# Tuning a minibinder against TnpV

The target is the TnpV protein from Bacillota.

Target sequence: MPQHITDEHNGLSYTLHGDYYFPDLELPEQQPIGKWGRLHLRHLESNHPGHFQRLLLTGALNAYLHAVDEQASERFDVLMKGYAQSWGITEALKAEDPIKWVGLMNLARAEAEHNVMTEIICA

Starting binder sequence: SNDDDEDNPEDVKKIKKLLLKLGKLVKKLAKAKDGEEREKLLKQIADVVFEIYRLAKKQSAKFRAEVVKELKRLMKDSVFLQAFAKVIEEELQ

Predicted structure:
């Protein structure tokens, strides 16, 4: 039994797995997965195993997690800009009171992370 | 600088009042679910902590250590505030 075959009528290749041939879907180039996508993957596996299996079996998992990464990163940046404006986290503050600037930046990152986690990652 | 200076009694009294206020604000934050309310509470907490810092840095090393311990205790249940407390700890040591 050949390990790989091609159906000339549809142009698809197939790979033998056990006793059955499965189509070799040409996957798009793997897109990067950052920390948000990895956190969401853990959430999917633990809390939504059926959704995880469908994404895996359809070959859509990488693209889905990349989209989650982009969505989470964009939301995080929007939140950080909002806190910077509301709390006065500016280059002027950094120059005049760097301890306050660092403290407020750390607080903003922590709150933005909380919101992204609850709104997107663990939704 | 001036780690062995004598504590100022008025500053110590004010720091203790601010620590009580911080505890109340942190409790309110733990119950707040509205994003606008959370944002306002976090700013108030930061303002209180910076006032405590400004007063505490002028006190003895022994009292500064007590302030750091109390800040960490009051904010220990908030993942969001732990990084903030760490910055203040490093600056008071």
């Amino acid at each position: 039994m050949p390990q790989h075959i091609t159906d000339e009528h549809n142009g698809l290749s197939y790979t033998l797995h056990g006793d059955y041939y499965f189509p070799d879907l040409e996957l798009p180039e793997q897109q990067p997965i950052g920390k948000w996508g990895r956190l969401h993957l853990r959430h999917l596996e633990s809390n939504h195993p059926g959704h995880f299996q469908r994404l895996l079996l359809t070959g859509a998992l990488n693209a889905y997690l990349h989209a989650v990464d982009e969505q989470a990163s964009e939301r995080f940046d929007v939140l950080m800009k909002g806190y910077a404006q509301s709390w006065g986290i500016t280059e002027a503050l950094k120059a005049e009171d760097p301890i306050k600037w660092v403290g407020l930046m750390n607080l903003a990152r922590a709150e933005a992370e909380h919101n992204v986690m609850t709104e997107i990652i663990c939704a | 600088s001036n780690d062995d200076d004598e504590d100022n009694p008025e500053d110590v009294k004010k720091i203790k009042k601010l620590l009580l206020k911080l505890g109340k604000l942190v409790k309110k934050l733990a119950k707040a679910k509205d994003g606008e309310e959370r944002e306002k509470l976090l700013k108030q907490i930061a303002d209180v902590v910076f006032e405590i810092y400004r007063l505490a840095k002028k006190q003895s090393a022994k009292f500064r250590a007590e302030v750091v311990k109390e800040l960490k205790r009051l904010m220990k249940d908030s993942v969001f505030l732990q990084a903030f407390a760490k910055v203040i700890e490093e600056e008071l040591q």

Nothing here is measured; every structure and outcome is a computed prediction.

## L42H, K43E and F80N

Binder L42 rests against target W87, L107 and E111, binder K43 against target W87, and binder F80 against target A110 and H114. Looking at L42H, K43E and F80N together, the predicted binding verdict is unfavorable. The variant has no reliable placement, and no single mutation can be blamed. The starting design remains the reference, our best design so far.

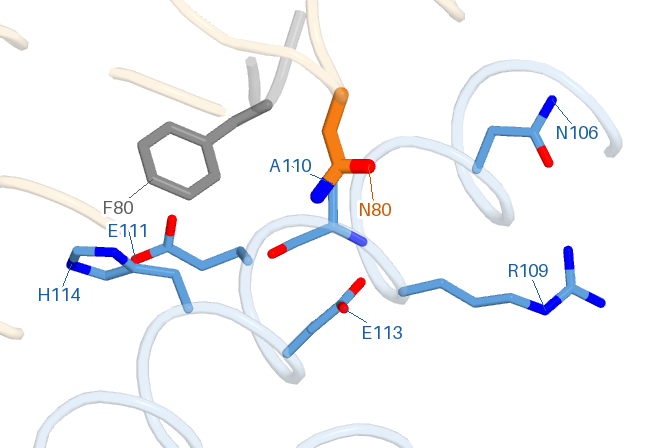
F80N overlaid on the reference pose, with the old side chain gray, the new one orange, and target residues including A110, E111 and H114 blue. Throughout, dashed lines are the polar contacts of just the one model drawn; some don't hold up in repeat predictions, and the text doesn't count them.

## E91W

Binder E91, on helix 4, touches target I99. The E91W variant gives a predicted affinity loss and is dropped. Tryptophan may be too bulky here, though the pose is too uncertain to tell.

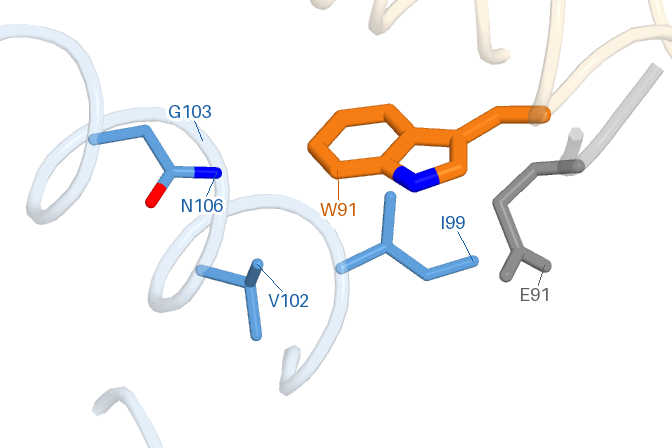
E91W beside target I99, V102, G103 and N106.

## E39S

On helix 2, binder E39 contacts target Y83 and W87 and hydrogen-bonds to S86. E39S leaves the binder's modelled hold tighter, and this variant becomes the reference. Serine hydrogen-bonds to target W87, including through the backbone. Elsewhere, binder D47 gains a salt bridge to target K100, and binder F50 reaches target I99. A shorter side chain may let the helix settle better.

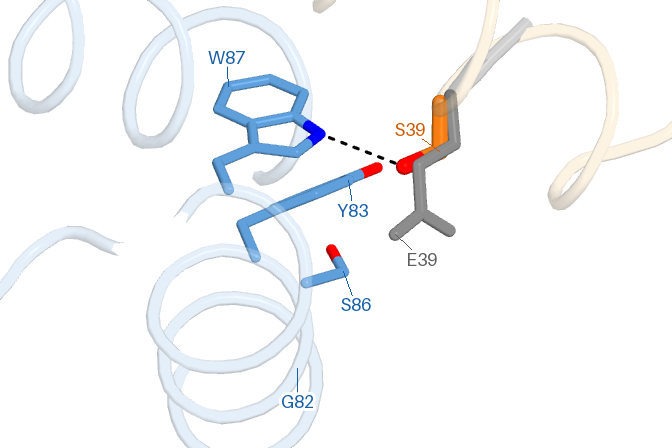
E39S beside target Y83, S86 and W87.

## K43V

Binder K43, a turn further along helix 2, lies against target W87. Predicted affinity for the K43V variant goes down, so lysine stays. Valine still touches that tryptophan, but the backbone hydrogen bond between binder S39 and target W87 disappears. A short, branched side chain may support this arrangement less well than a long, flexible one.

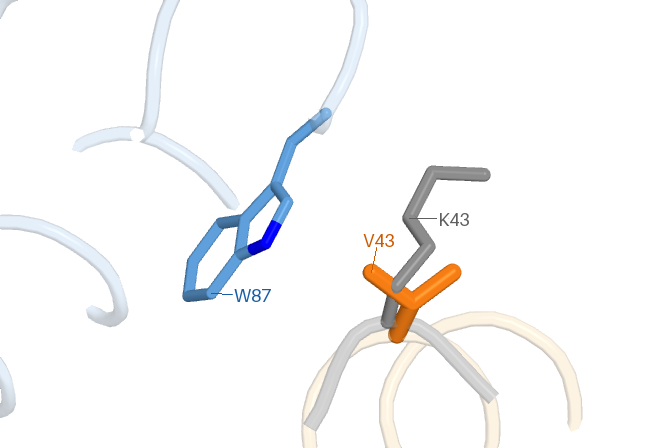
K43V beside target W87.

## E91I

E91I puts a hydrophobic residue where the binder's glutamate meets target I99. Against the reference, the variant is predicted to bind more weakly and is set aside. Isoleucine only grazes I99, suggesting that matching a hydrophobic neighbor is of little use without the right reach and shape.

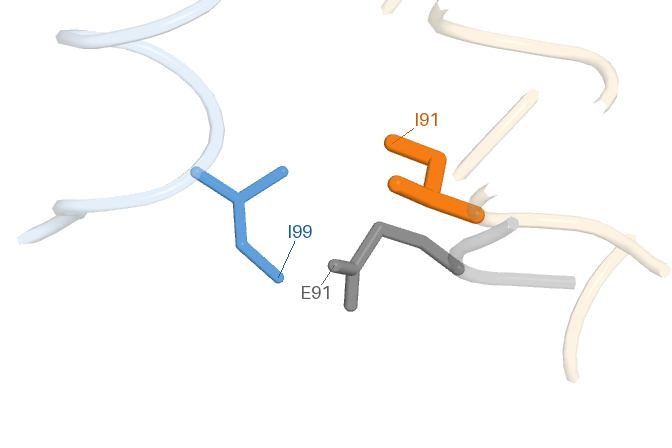
E91I beside target I99.

## A46L, F50E and E91R

Binder A46 lightly brushes target L104 and L107, binder F50 contacts target I99 and K100, and binder E91 meets target I99. For A46L, F50E and E91R combined, the computed verdict is strongly unfavorable, and the reference stands. No dependable pose emerges. Crowding at binder position 46 or the loss of an aromatic ring could contribute, but the effects cannot be separated.

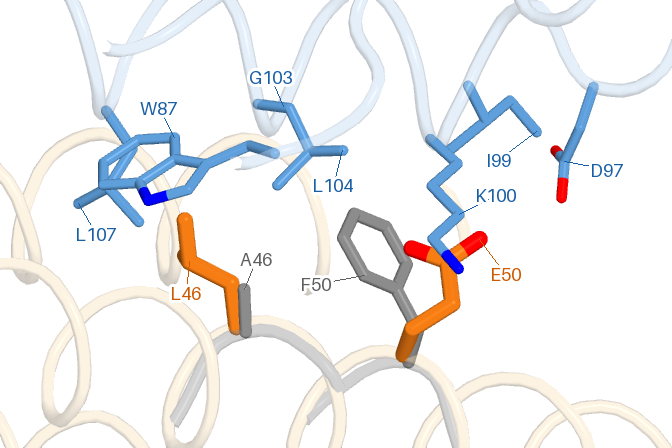
F50E and A46L overlaid on the reference pose, near target I99, K100, L104 and L107.

## A46P

Binder A46 sits within helix 2, just in reach of target L104 and L107. The A46P variant brings a large predicted affinity loss and is discarded. Its placement is uncertain. Proline lacks the backbone amide hydrogen needed in mid-helix, so it probably distorts this segment.

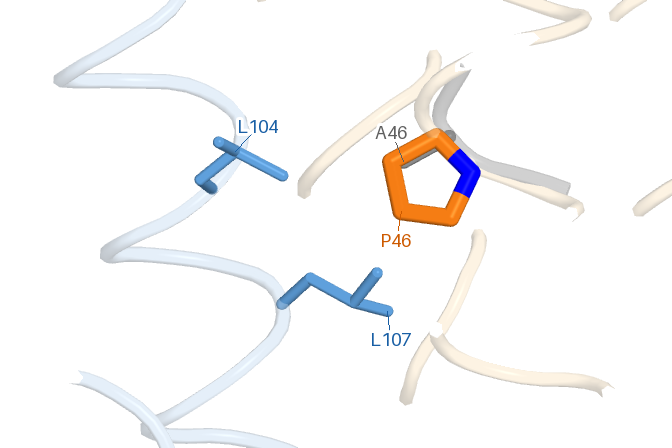
A46P beside target L104 and L107.

## K43R, F80E and F84P

Binder K43, F80 and F84 touch target W87, A110 and G103, respectively. Together, K43R, F80E and F84P leave the predicted hold about as it was, and none is kept.

Arginine adds a hydrogen bond to the backbone of target W87 but approaches the like-charged K100. Glutamate retains contact with target A110 but nears the negative E111, while proline meets target N106 and L107. Gains and penalties may cancel.

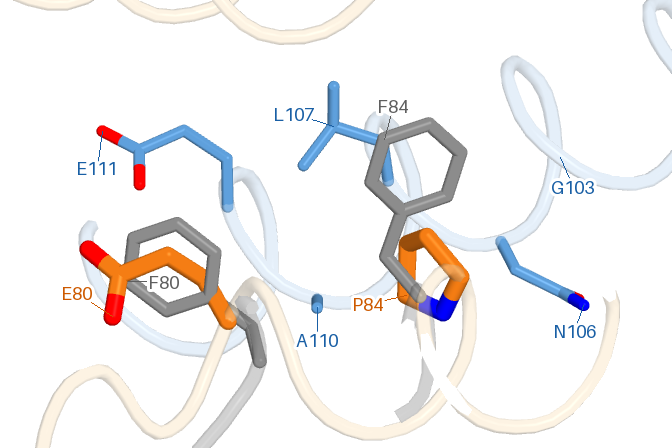
F80E and F84P beside target G103, N106, L107, A110 and E111.

## F50W

Binder F50, on helix 2, leans on target I99 and K100. Predicted affinity for the F50W variant falls, so phenylalanine stays. Tryptophan touches the same residues, and the contacts do not explain the loss.

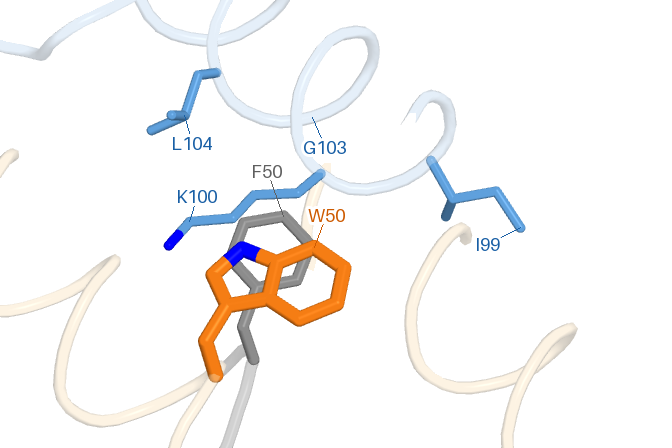
F50W beside target I99, K100, G103 and L104.

## F80P

Binder F80, on helix 4, contacts target A110. Compared with the reference, the F80P variant is predicted to bind far more tightly, and it takes over that role.

Proline sits against target A110 and E111. Binder F84 gains target L107 and binder V87 gains target N106, although binder D47 and F50 lose their links to target K100 and I99, respectively. Removing the bulky ring plausibly lets helix 4 seat more snugly.

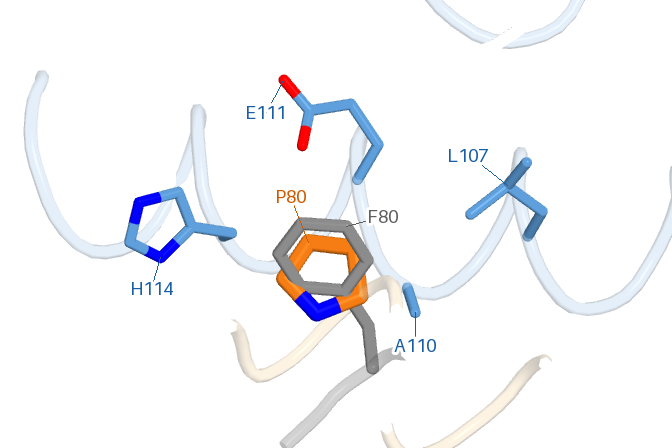
F80P beside target L107, A110, E111 and H114.

## S39V

Binder S39 hydrogen-bonds to target W87. Looking at S39V, the predicted binding verdict is neutral, and serine is retained. Valine keeps only the backbone hydrogen bond but nestles against target Y83 and W87, while binder K43 reaches target L104. Nonpolar contact seems to compensate for the lost polar one.

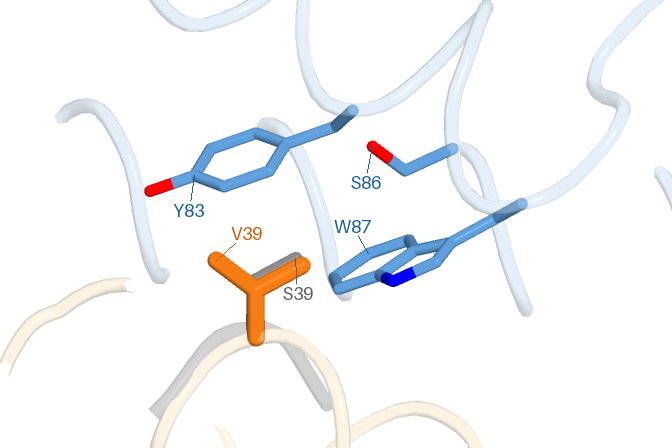
S39V beside target Y83, S86 and W87.

## S39M, K43I and F84Y

Binder S39 and K43 both engage target W87, while binder F84 covers target G103 and L107. The variant with S39M, K43I and F84Y shows a large predicted affinity loss and is dropped. It cannot be placed reliably. Isoleucine echoes the branching of K43V, but either of the other, enlarged side chains could also be responsible.

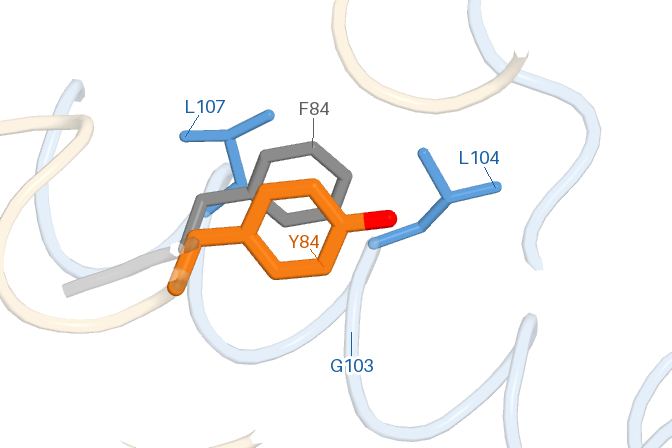
F84Y beside target G103, L104 and L107.

## K43R

Binder K43, resting on target W87, now changes alone. K43R leaves the modelled hold essentially unchanged, so the reference keeps lysine. Arginine contacts target W87 and L104 and hydrogen-bonds to the W87 backbone, but repulsion from target K100 may offset these benefits.

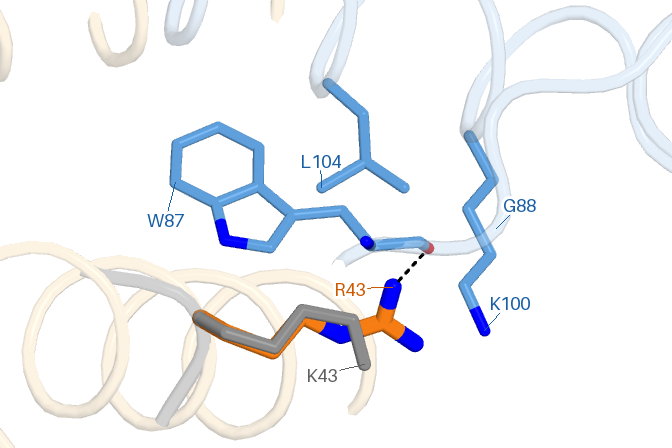
K43R beside target W87, K100 and L104.

## P80A

Binder P80 touches target A110 and E111. Predicted affinity for the P80A variant stays about the same, and proline remains. Alanine keeps both contacts, suggesting that the benefit of F80P comes from smaller size more than from proline's rigidity.

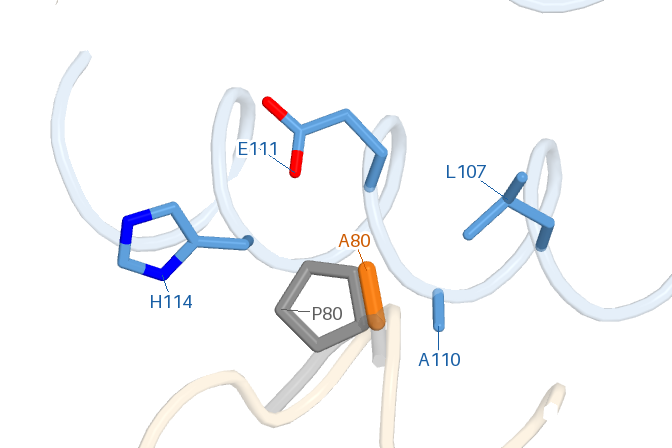
P80A beside target A110 and E111.

## L29F, G35I and F84L

Binder L29 on helix 1 and G35 on helix 2 make no consistent contact with the target, while binder F84 meets target G103 and L107. With L29F, G35I and F84L, the variant is predicted to bind more tightly and becomes the reference.

Binder F29 only skims target E111, binder I35 reaches target N115, and binder L84 keeps the old contacts. Binder R38 now also touches and hydrogen-bonds to target H114. A broader interface may explain the gain, though no mutation can be credited alone.

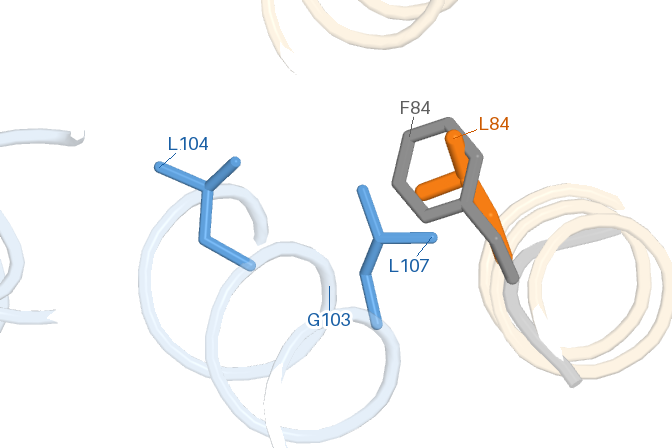
F84L beside target G103, L104 and L107.

## R38H

Binder R38, on helix 2, forms a salt bridge with target E111 and engages H114. For R38H, the computed binding verdict is unfavorable, so arginine stays.

Histidine hydrogen-bonds to target E111 but loses the salt bridge and the H114 interactions. Elsewhere the binder gains contacts with target Y83, I99 and K100 and loses others with L104 and V102. Histidine probably lacks the reach and steady positive charge this site favors.

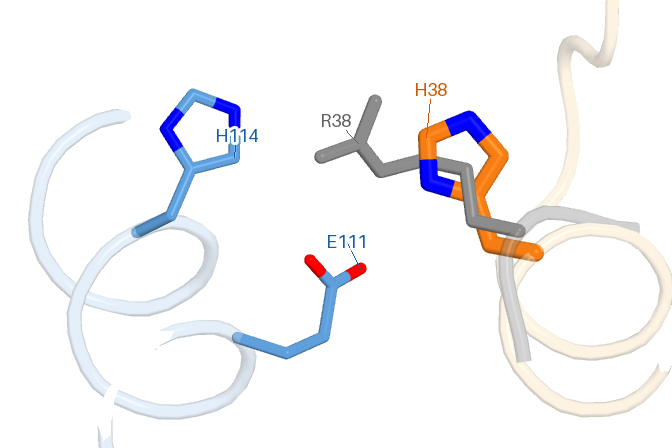
R38H beside target E111 and H114.

## A83E

Binder A83, on helix 4, sits against target N106. The A83E variant is roughly at parity in predicted affinity and is not adopted. Glutamate makes only faint contact with target N106 and A110, and binder V87 loses target N106. The site appears to tolerate glutamate without rewarding it.

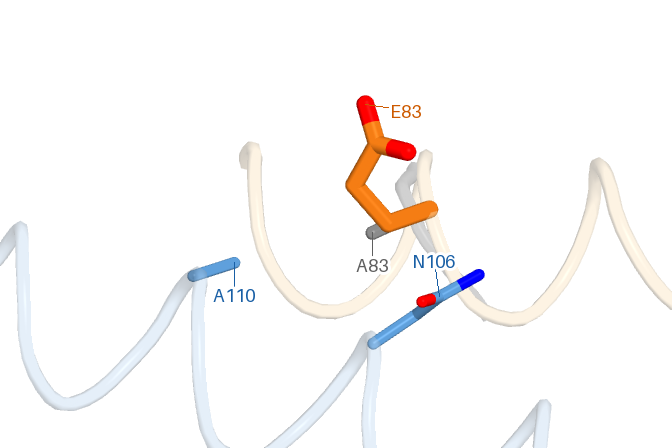
A83E beside target N106 and A110.

## The resulting design

The best design carries L29F, G35I, E39S, F80P and F84L. It is predicted to bind far better than the start, with a confidently modelled interface.

Final binder sequence: SNDDDEDNPEDVKKIKKLLLKLGKLVKKFAKAKDIEERSKLLKQIADVVFEIYRLAKKQSAKFRAEVVKELKRLMKDSVPLQALAKVIEEELQ

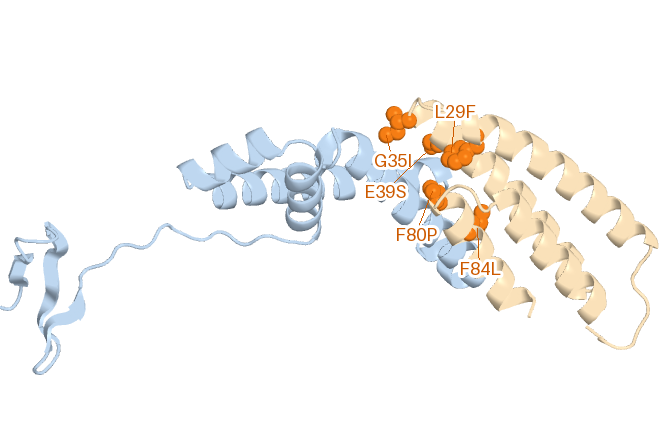
The whole final complex, with the target pale blue, the binder pale orange, and side chains that differ from the start as orange spheres.

## What TnpV wants from a binder

Binder helices 2 and 4 carry the interface. On helix 2, the predictions favor arginine at 38 for target E111 and H114. Around target W87, they favor a compact serine or valine at binder position 39 and a long lysine or arginine at 43. Binder L42, A46 and F50 are retained along the target's W87, L104 and L107 surface.

On helix 4, the predictions favor a small proline or alanine at 80, facing target A110 and E111, and glutamate at 91, beside target I99. Binder A83, L84 and V87 cover the target from V102 to L107. Binder L84, F29 and I35 are supported only as a group.

The predictions argue against giving the binder histidine at 38, glutamate at 39, valine at 43, proline at 46, tryptophan at 50, a bulky ring at 80, or tryptophan or isoleucine at 91.